# Substitutions in an antibody Fv against a DUF3630 family protein

A tryptophan on a beta strand marks this site, forming an aromatic patch with a phenylalanine on a surface otherwise rich in acidic residues. The target is a DUF3630 family protein from Oceanospirillaceae, and the binder is an antibody Fv. Every structure and every effect on binding described here comes from calculation, not from experiment.

Target sequence: MTEHFPDIEIYIMKADPAAVRQWLQDALQQPLQTLKENAGSHHWQVQVKDNSMDIFLNENAEKNFASLWFKQNLTPWATDLDCGRAAHAALSSEVRCSDSGWQEEHDGDEPGWIKLIRGEEKPFDWV

Starting binder: VH: QVQLQQSGPRLVRPSQTLSLTCAISGDSVTKPLTYWSWIRQSPSRGLEWLGRTSSYSGGSNDYAVSVKSRITVNPDTSRNQFTLQLNSVTPEDTALYYCARGSLERPLGAFGYWGQGTLVTVSS VL: QSALTQPASVSGSPGQSITISCTGTSSDVGNLVLVTWYQQHPDKAPKVLLYYDDRRASGVSSRFSGSKSGNTASLTISGLQAEDQADYHCSSYINFRIAVFGGGTKLTVL

Modelled complex:
């Protein structure tokens, strides 16, 4: 049984904030409230049942990639990859995510990466 | 294991340039989604983030407003290290200097790895 | 200008609970975003204690807890112990580019 991740993070090539916002409102069936917005940085909040979820979009996380982070996983997606699949399908952009989710490891292990591009899922080394 | 090893002078004269180096082992200075930062600590100011370079070429550096006109942080991919240069130092720049790795992935916004610290005194 | 404000010192007796506050201003830093707490013992580099406002780093005792309400984050240490005597720092990011630190809080265990 796949473990439900406590938070979700994916990376979207050249993310358009308006398109991401609209996709998330459709997927979550709830309006997103903007709590803060500065040059290239977005903090949205959404009510999911009786709980709040904070959503962060950083347009400049890496060259050509925005990060989309759900601080509390109240999404319909159990894993980063499930979310990445949904984002790629909705936005058509290349999406990257960790293959195993985040673990608090400081002993030198690197996460594996998956790229979703043109309908395919490919492991790769993000260097 | 990721380790950050600092080097540089412990005494710098006023008006000169303070230069420090942070050598990285167990990781790469070009690692994506990673901030390589300099942070200093003094009794009067506590911890003070000075600036960072990004993991990708062409990414912009960011510097604290208090030092923005005097600071440069550069990666050195050939030696797998990054450097601090702080120009026109005064005695107020006397502090314990740390290099640190911050992350743009998880845990976002945390500096999980720190160098050993270099106490730099600015005096004549 | 918009530094994070922490009390300079707090003290407590073994077994008590204490709380250290970290307050940002709303105008320049905005609401606190992604607060990290560090513990620093003498002559050592800071170590991550809590991240994402309230999540404990690996190996951190459940006696440490975090919370955030509005523009104030709090670190609470319950069941205070002698080894908790240290400096405690909060930090936050601005726009995921610029980090800011609080002035630090010295905790004394009496």
């Amino acid at each position: 049984m796949t473990e439900h991740f406590p938070d979700i993070e994916i990376y979207i090539m050249k993310a358009d904030p308006a398109a991401v916002r609209q996709w998330l409102q459709d997927a979550l069936q709830q309006p997103l409230q903007t709590l803060k917005e500065n040059a290239g940085s977005h903090h949205w909040q959404v009510q999911v049942k009786d709980n709040s979820m904070d959503i962060f979009l950083n347009e400049n996380a890496e060259k050509n990639f925005a990060s989309l982070w759900f601080k509390q996983n109240l999404t319909p997606w159990a894993t980063d990859l499930d979310c990445g699949r949904a984002a790629h399908a909705a936005l058509s952009s290349e999406v990257r995510c960790s293959d195993s989710g985040w673990q608090e490891e400081h002993d030198g292990d690197e996460p594996g990466w998956i790229k979703l591009i043109r309908g395919e899922e490919k492991p790769f080394d993000w260097v | 294991q990721v380790q950050l090893q600092q080097s540089g002078p412990r005494l710098v004269r006023p008006s000169q340039t303070l230069s420090l180096t942070c050598a990285i082992s167990g990781d790469s200075v070009t690692k994506p989604l990673t901030y390589w930062s300099w942070i200093r600590q003094s009794p009067s100011r506590g911890l003070e983030w000075l600036g960072r370079t990004s993991s990708y070429s062409g990414g912009s550096n960011d510097y604290a407003v208090s030092v923005k006109s005097r600071i440069t942080v550069n990666p050195d991919t050939s030696r797998n290290q990054f450097t601090l240069q702080l120009n026109s130092v005064t005695p107020e720049d006397t502090a314990l200097y740390y290099c640190a790795r911050g992350s743009l992935e998880r845990p976002l916004g945390a500096f999980g790895y720190w160098g050993q610290g270099t106490l730099v005194t600015v005096s004549s | 200008q918009s530094a994070l404000t922490q009390p300079a010192s707090v003290s407590g007796s073994p077994g008590q609970s204490i709380t250290i506050s970290c307050t940002g201003t709303s105008s320049d830093v905005g609401n606190l975003v992604l607060v990290t707490w560090y513990q620093q013992h003498p002559d050592k580099a800071p170590k991550v204690l809590l991240y994402y406002d309230d999540r404990r780093a690996s190996g951190v005792s459940s006696r440490f807890s975090g919370s955030k309400s509005g523009n104030t984050a709090s670190l609470t240490i319950s069941g205070l112990q002698a080894e908790d005597q240290a400096d405690y720092h909060c930090s936050s990011y601005i726009n995921f580019r610029i980090a800011v630190f609080g002035g630090g809080t010295k905790l004394t265990v009496l």

HC and LC mark the binder's heavy and light chains, each numbered sequentially rather than by an antibody scheme. Every variant is made from and compared with the parent sequence, the best design up to that point, which changes only where stated.

## LC V33E

LC V33, in CDR-L1, rests against target F56. What happens when it becomes glutamate?

Result: The variant is predicted to bind more tightly and becomes the parent sequence. LC E33 forms a salt bridge with target K36, which probably offers more than the small hydrophobic contact it replaces.

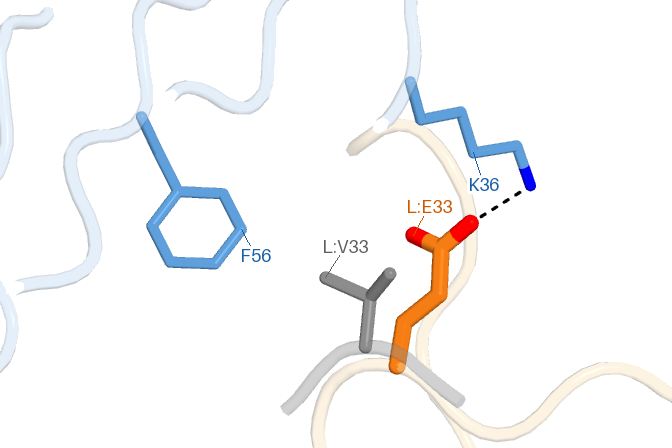
LC V33E beside target K36 and F56, with the old side chain gray, the new one orange and target residues blue. Each close-up shows one of several predicted models, with close polar atoms joined by dashes; a bond that most other predictions lack is treated as absent in the text.

## LC R55D

In CDR-L2, LC R55 makes a salt bridge with target D7 and a hydrogen bond to the backbone of target K71. What does reversing its charge do?

Result: Predicted binding is about the same. The aspartate holds no steady target contact, but gains elsewhere, such as HC R106 against target W69, may compensate.

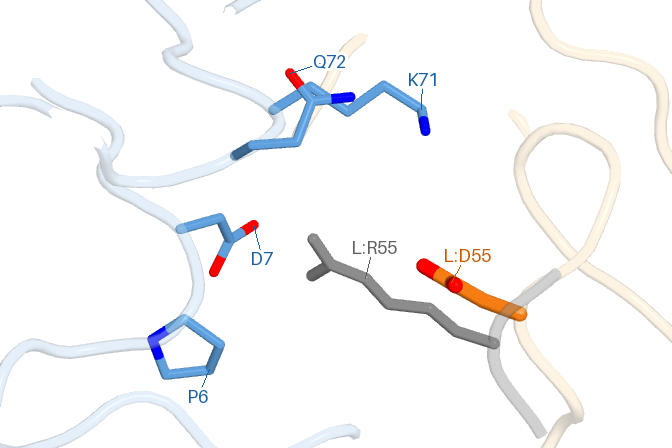
LC R55D with target P6, D7, K71 and Q72.

## HC P107V

HC P107 sits in CDR-H3 against target W102. How does valine compare?

Result: The predicted effect is positive, and the substitution is carried forward. HC V107 lies against target F56 and W69, while the backbone of HC R106 gains a hydrogen bond to target E9. Replacing proline may let the loop settle onto the aromatic patch.

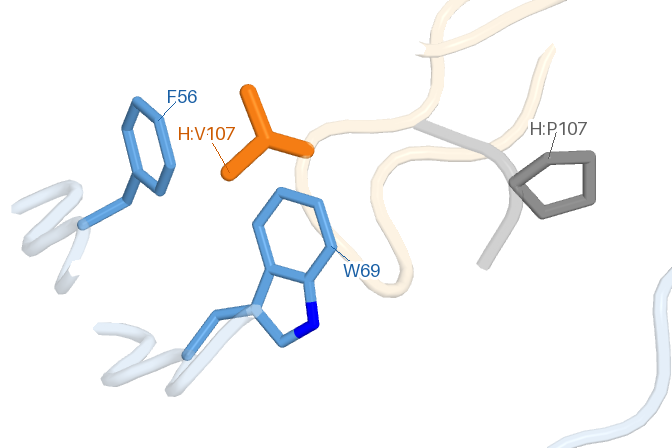
HC P107V near target F56 and W69, with the old binder laid onto the new pose.

## HC Y56V and LC F96V

HC Y56 in CDR-H2 only grazes target K63, while LC F96 in CDR-L3 covers target S41, F56 and N58. What if both become valine?

Result: The calculation shows no clear preference. HC V56 meets target E62, and LC V96 keeps target S41 and N58 but loses F56. Neither ring seems essential, although opposing effects could cancel.

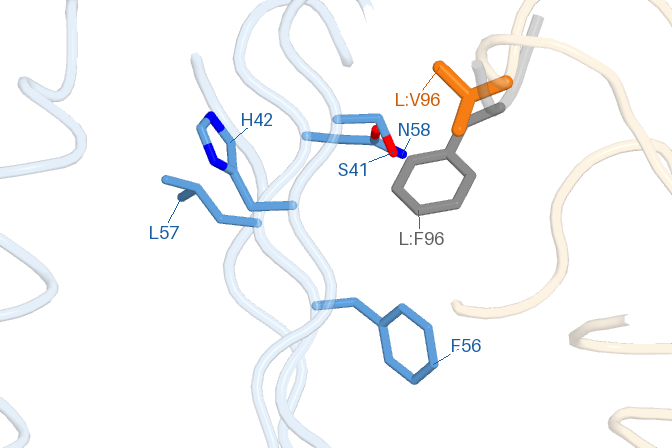
LC F96V with target S41, F56 and N58.

## HC E105R and LC E33D

In the parent sequence, HC E105 of CDR-H3 hydrogen-bonds to target H106, and LC E33 now bonds to target H43. How do arginine and aspartate, respectively, fare?

Result: Together they leave predicted binding essentially unchanged. HC R105 leans on target W113, and LC D33 keeps the bond to target H43. A negative charge at HC 105 therefore appears dispensable, at least in this pairing.

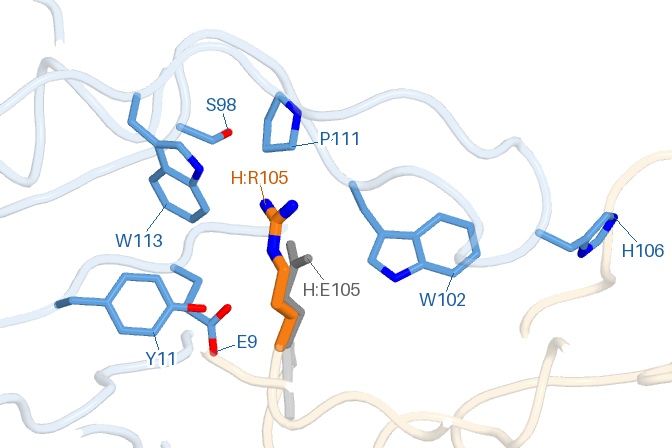
HC E105R among target W102, H106 and W113.

## HC P32V

HC P32, in CDR-H1, touches target W126. What follows from a change to valine?

Result: The predicted effect is neutral. Valine keeps target W126 and adds target E62 and V127, while HC E105 loses its hydrogen bond to target H106. Touching more residues need not make a better interface.

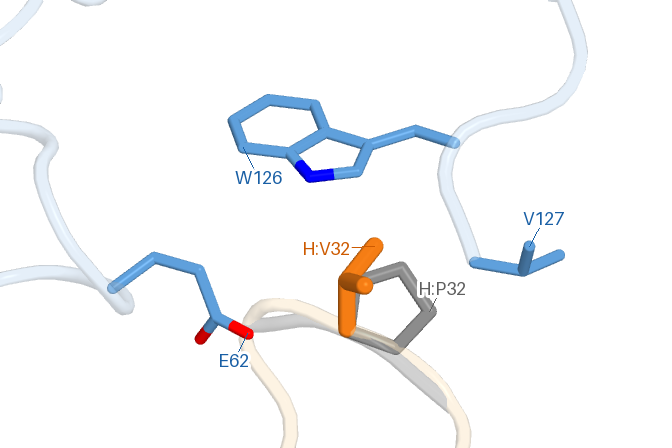
HC P32V with target E62, W126 and V127.

## HC L108M

HC L108 of CDR-H3 lies against target W102. How does the more flexible methionine compare?

Result: It is neither favored nor disfavored by the calculation. Methionine finds no lasting target contact, while LC D53 gains a salt bridge with target K71. The leucine contact is probably minor or readily offset.

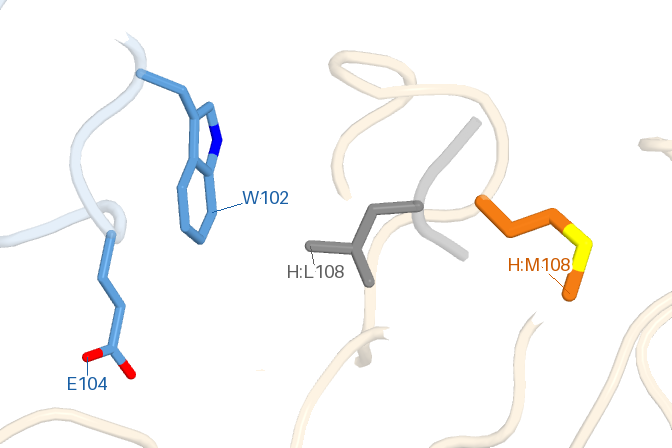
HC L108M near target W102 and E104.

## HC K31D

HC K31, in CDR-H1, forms a salt bridge with target E110. What does aspartate do here?

Result: The predicted effect is strongly negative, and the binder can no longer be placed reliably on the target. A likely cause is that attraction to target E110 turns into repulsion, in a loop that already carries the acidic HC D27.

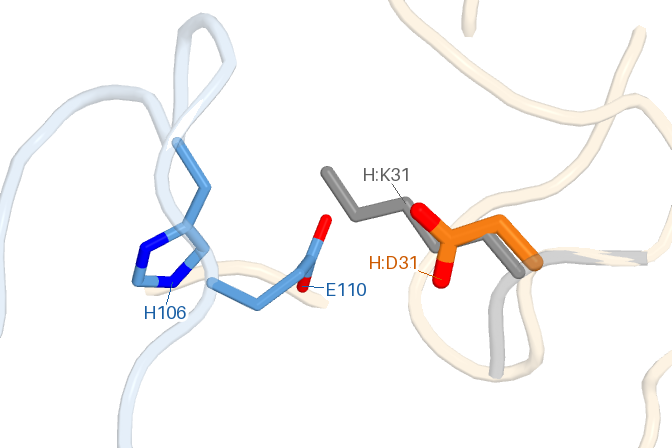
HC K31D near target H106 and E110, with the variant laid onto the earlier design's pose.

## LC F96M

The ring of LC F96 contacts target S41, F56 and N58. What if methionine takes its place?

Result: Predicted binding holds level. Methionine reaches the same target residues, suggesting that a nonpolar side chain can serve here without being aromatic.

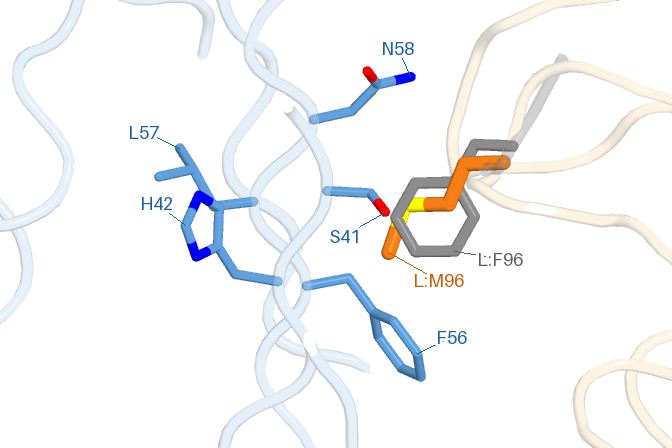
LC F96M with target S41, F56 and N58.

## HC R101D and HC E105L

Within CDR-H3, HC R101 makes a salt bridge with target E105, and HC E105 hydrogen-bonds to target H106. What happens with aspartate at the first position and leucine at the second?

Result: This variant is predicted to bind more weakly. The pose shifts, HC D101 has no stable partner, and HC L105 only brushes target W102, Q103 and P111. Placing an acid near target E105 plausibly costs something, but neither substitution can be blamed alone.

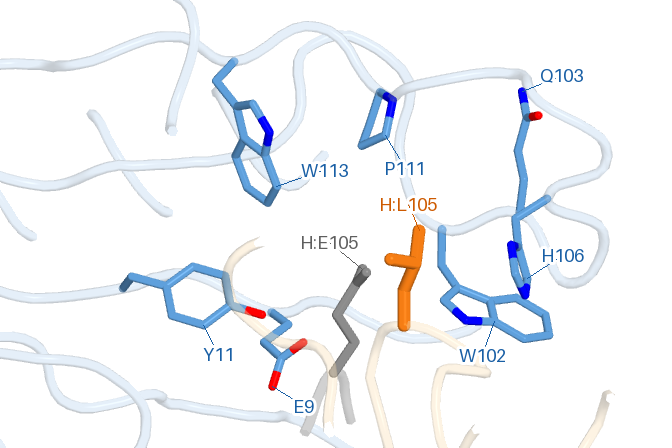
HC E105L among target W102, Q103, H106 and P111.

## HC Y113K

At the end of CDR-H3, HC Y113 makes only glancing contact with target E105 and D107. What is the effect of lysine?

Result: The calculation finds little difference, although HC K113 forms a salt bridge with target E105. The cost of taking water away from the charges may cancel their attraction.

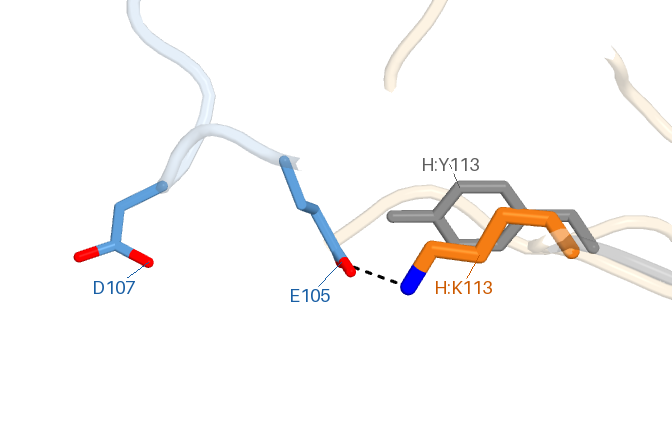
HC Y113K with target E105 and D107.

## HC Y56F

HC Y56 lies just within reach of target K63. What does removing its hydroxyl do?

Result: Binding is predicted to stay much the same. Phenylalanine settles against target E62 and K63, and the hydroxyl seems to matter little, in keeping with the earlier valine variant.

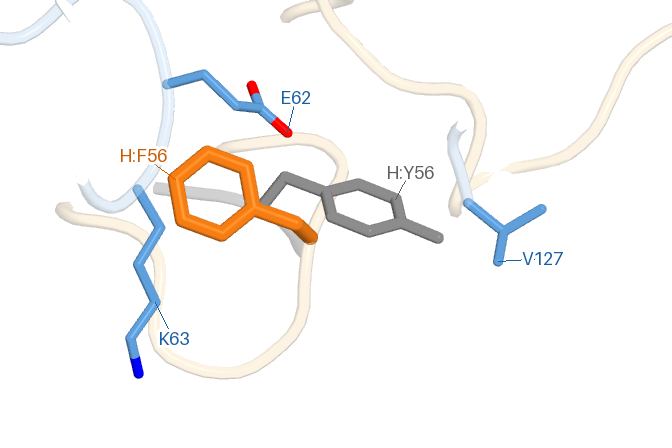
HC Y56F near target E62, K63 and V127.

## HC L33K

HC L33 of CDR-H1 nestles among target Y11, W113 and W126, with its backbone hydrogen-bonded to target E62. How does lysine fare?

Result: It is disfavored by the calculation. Lysine touches the same rings and adds a salt bridge with target E62, but LC N95 loses target N38 and HC E105 loses its bond to target H106. The aromatic pocket probably suits a branched, uncharged side chain better.

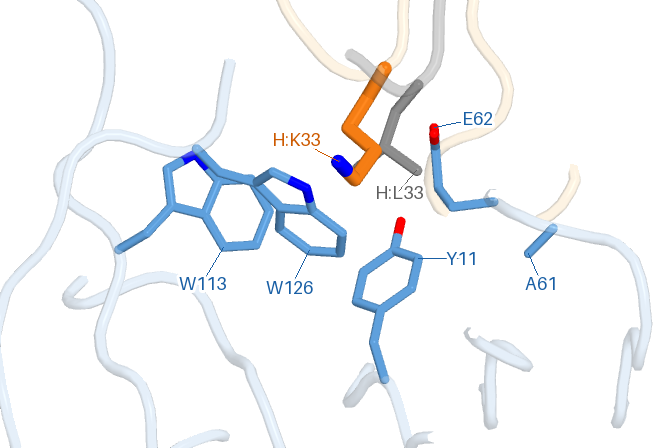
HC L33K among target Y11, E62, W113 and W126.

## HC E105N

HC E105 both touches and hydrogen-bonds to target H106. What happens when it alone changes, to asparagine?

Result: The variant is predicted to bind far more weakly. Asparagine scarcely reaches target E9 and Y11, HC R106 loses its salt bridge with target E9, and LC V29 and LC N31 lose their backbone bonds to target K36. Since the arginine variant is tolerated, shorter reach and disturbed contacts elsewhere are likelier causes than the missing charge.

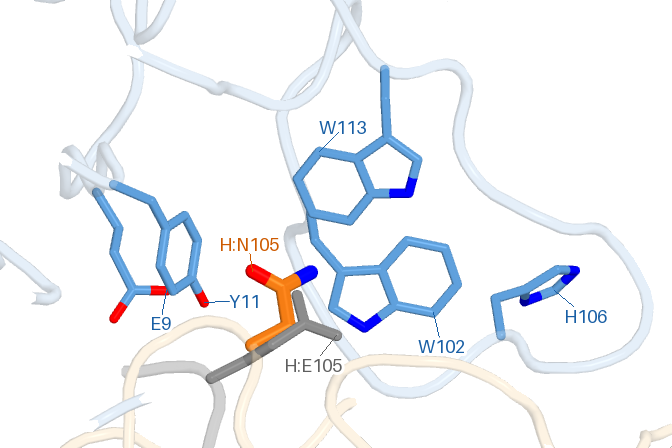
HC E105N with target E9, Y11 and H106.

## HC L33H and HC R106M

HC L33 occupies the pocket of target Y11, W113 and W126. HC R106, in CDR-H3, forms salt bridges with target D7, E9 and D80 and lies along target W69 and W102. What do histidine and methionine, respectively, do?

Result: The pair is heavily disfavored by the calculation, which yields no trustworthy binding pose. Methionine cannot balance the acidic cluster, and histidine is more polar than leucine, so either or both could be responsible.

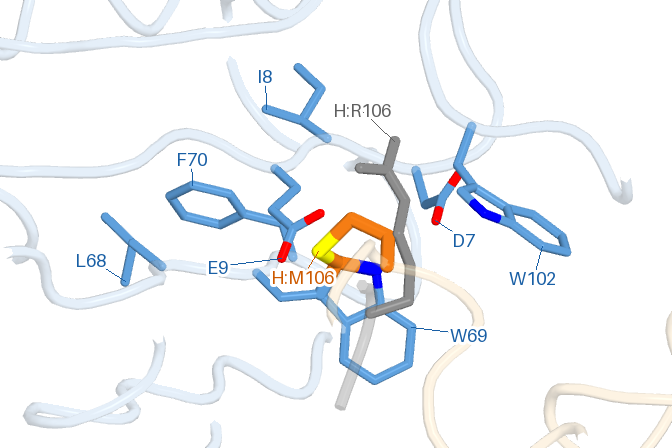
HC R106M with target D7, E9, W69 and W102.

## HC Y35W and LC V29D

HC Y35 in CDR-H1 skims target N60 and A61, and LC V29 in CDR-L1 hydrogen-bonds through its backbone to target K36. What if they become tryptophan and aspartate?

Result: There is no appreciable change in predicted binding. Neither new residue engages the target consistently, which suggests that the original contacts contribute little.

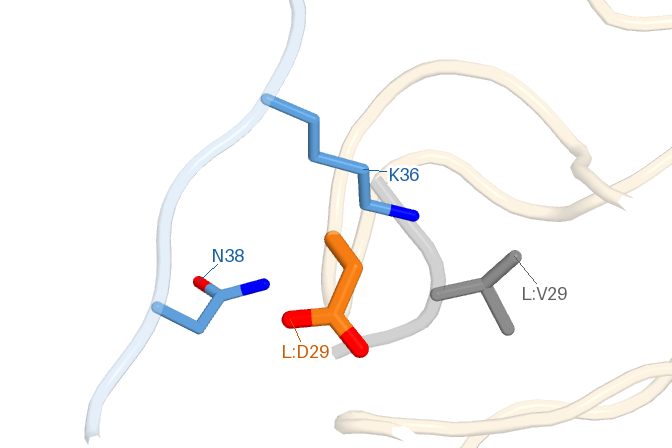
LC V29D near target K36 and N38.

## HC L104N and HC V107L

In CDR-H3, HC L104 touches target A61, and HC V107 sits on target F56 and W69. How do asparagine at the first and leucine at the second compare?

Result: The pair is favored by the calculation, and both substitutions enter the parent sequence. HC N104 hydrogen-bonds to the backbone of target A61, while HC L107 keeps the aromatic patch and extends to target N58. The gain could come from the polar bond, the fuller packing or both.

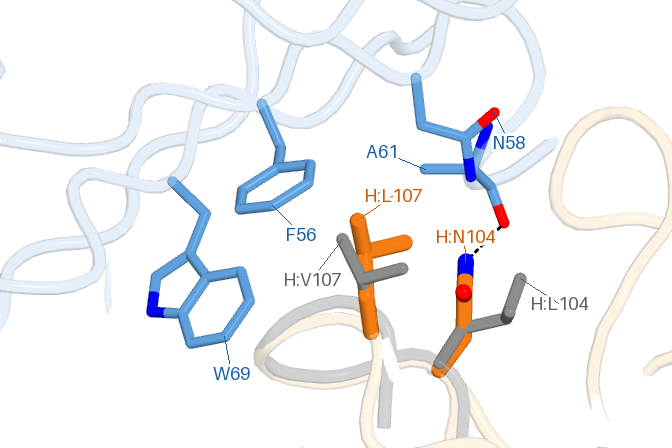
HC V107L and HC L104N with target F56, N58, A61 and W69.

## The best design and what the target favors

The best design overall carries LC V33E, HC L104N and HC P107L, the last by way of valine. It is predicted to bind far more tightly than the starting binder, and its interface is modelled with confidence.

Final binder: VH: QVQLQQSGPRLVRPSQTLSLTCAISGDSVTKPLTYWSWIRQSPSRGLEWLGRTSSYSGGSNDYAVSVKSRITVNPDTSRNQFTLQLNSVTPEDTALYYCARGSNERLLGAFGYWGQGTLVTVSS VL: QSALTQPASVSGSPGQSITISCTGTSSDVGNLELVTWYQQHPDKAPKVLLYYDDRRASGVSSRFSGSKSGNTASLTISGLQAEDQADYHCSSYINFRIAVFGGGTKLTVL

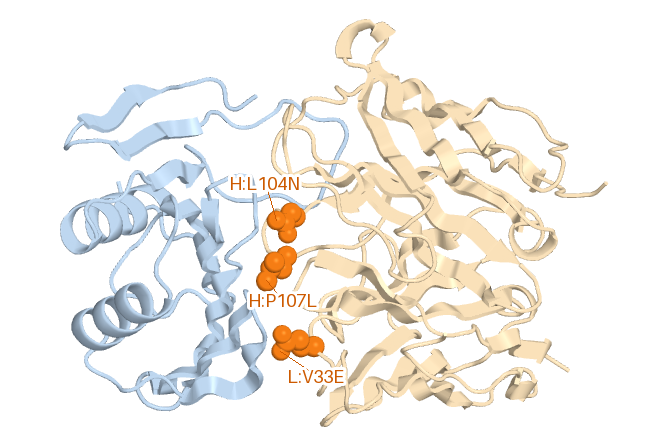
The whole final complex, with the target pale blue, the binder pale orange and side chains that differ from the start as orange spheres.

The predictions favor positive charges facing particular target acids: HC R106 at target D7, E9 and D80, HC K31 at target E110, and HC R101 at target E105. Of these, only HC K31 is tested alone. Not every salt bridge matters, as the neutral outcomes at LC 55 and HC 113 suggest.

For the target's aromatic surfaces, the calculation favors aliphatic side chains: leucine at HC 33 among target Y11, W113 and W126, and valine or leucine at HC 107 over target F56 and W69. Around them it favors glutamate at LC 33 near target K36 and H43 and, together with HC L107, asparagine at HC 104 beside the backbone of target A61. HC 32, HC 56, HC 108 and LC 96 tolerate the nonpolar replacements tried.

The predictions argue against an acid at HC 31, lysine at HC 33 and asparagine at HC 105. On the evidence of paired substitutions, they also discourage giving up the arginines at HC 101 and HC 106.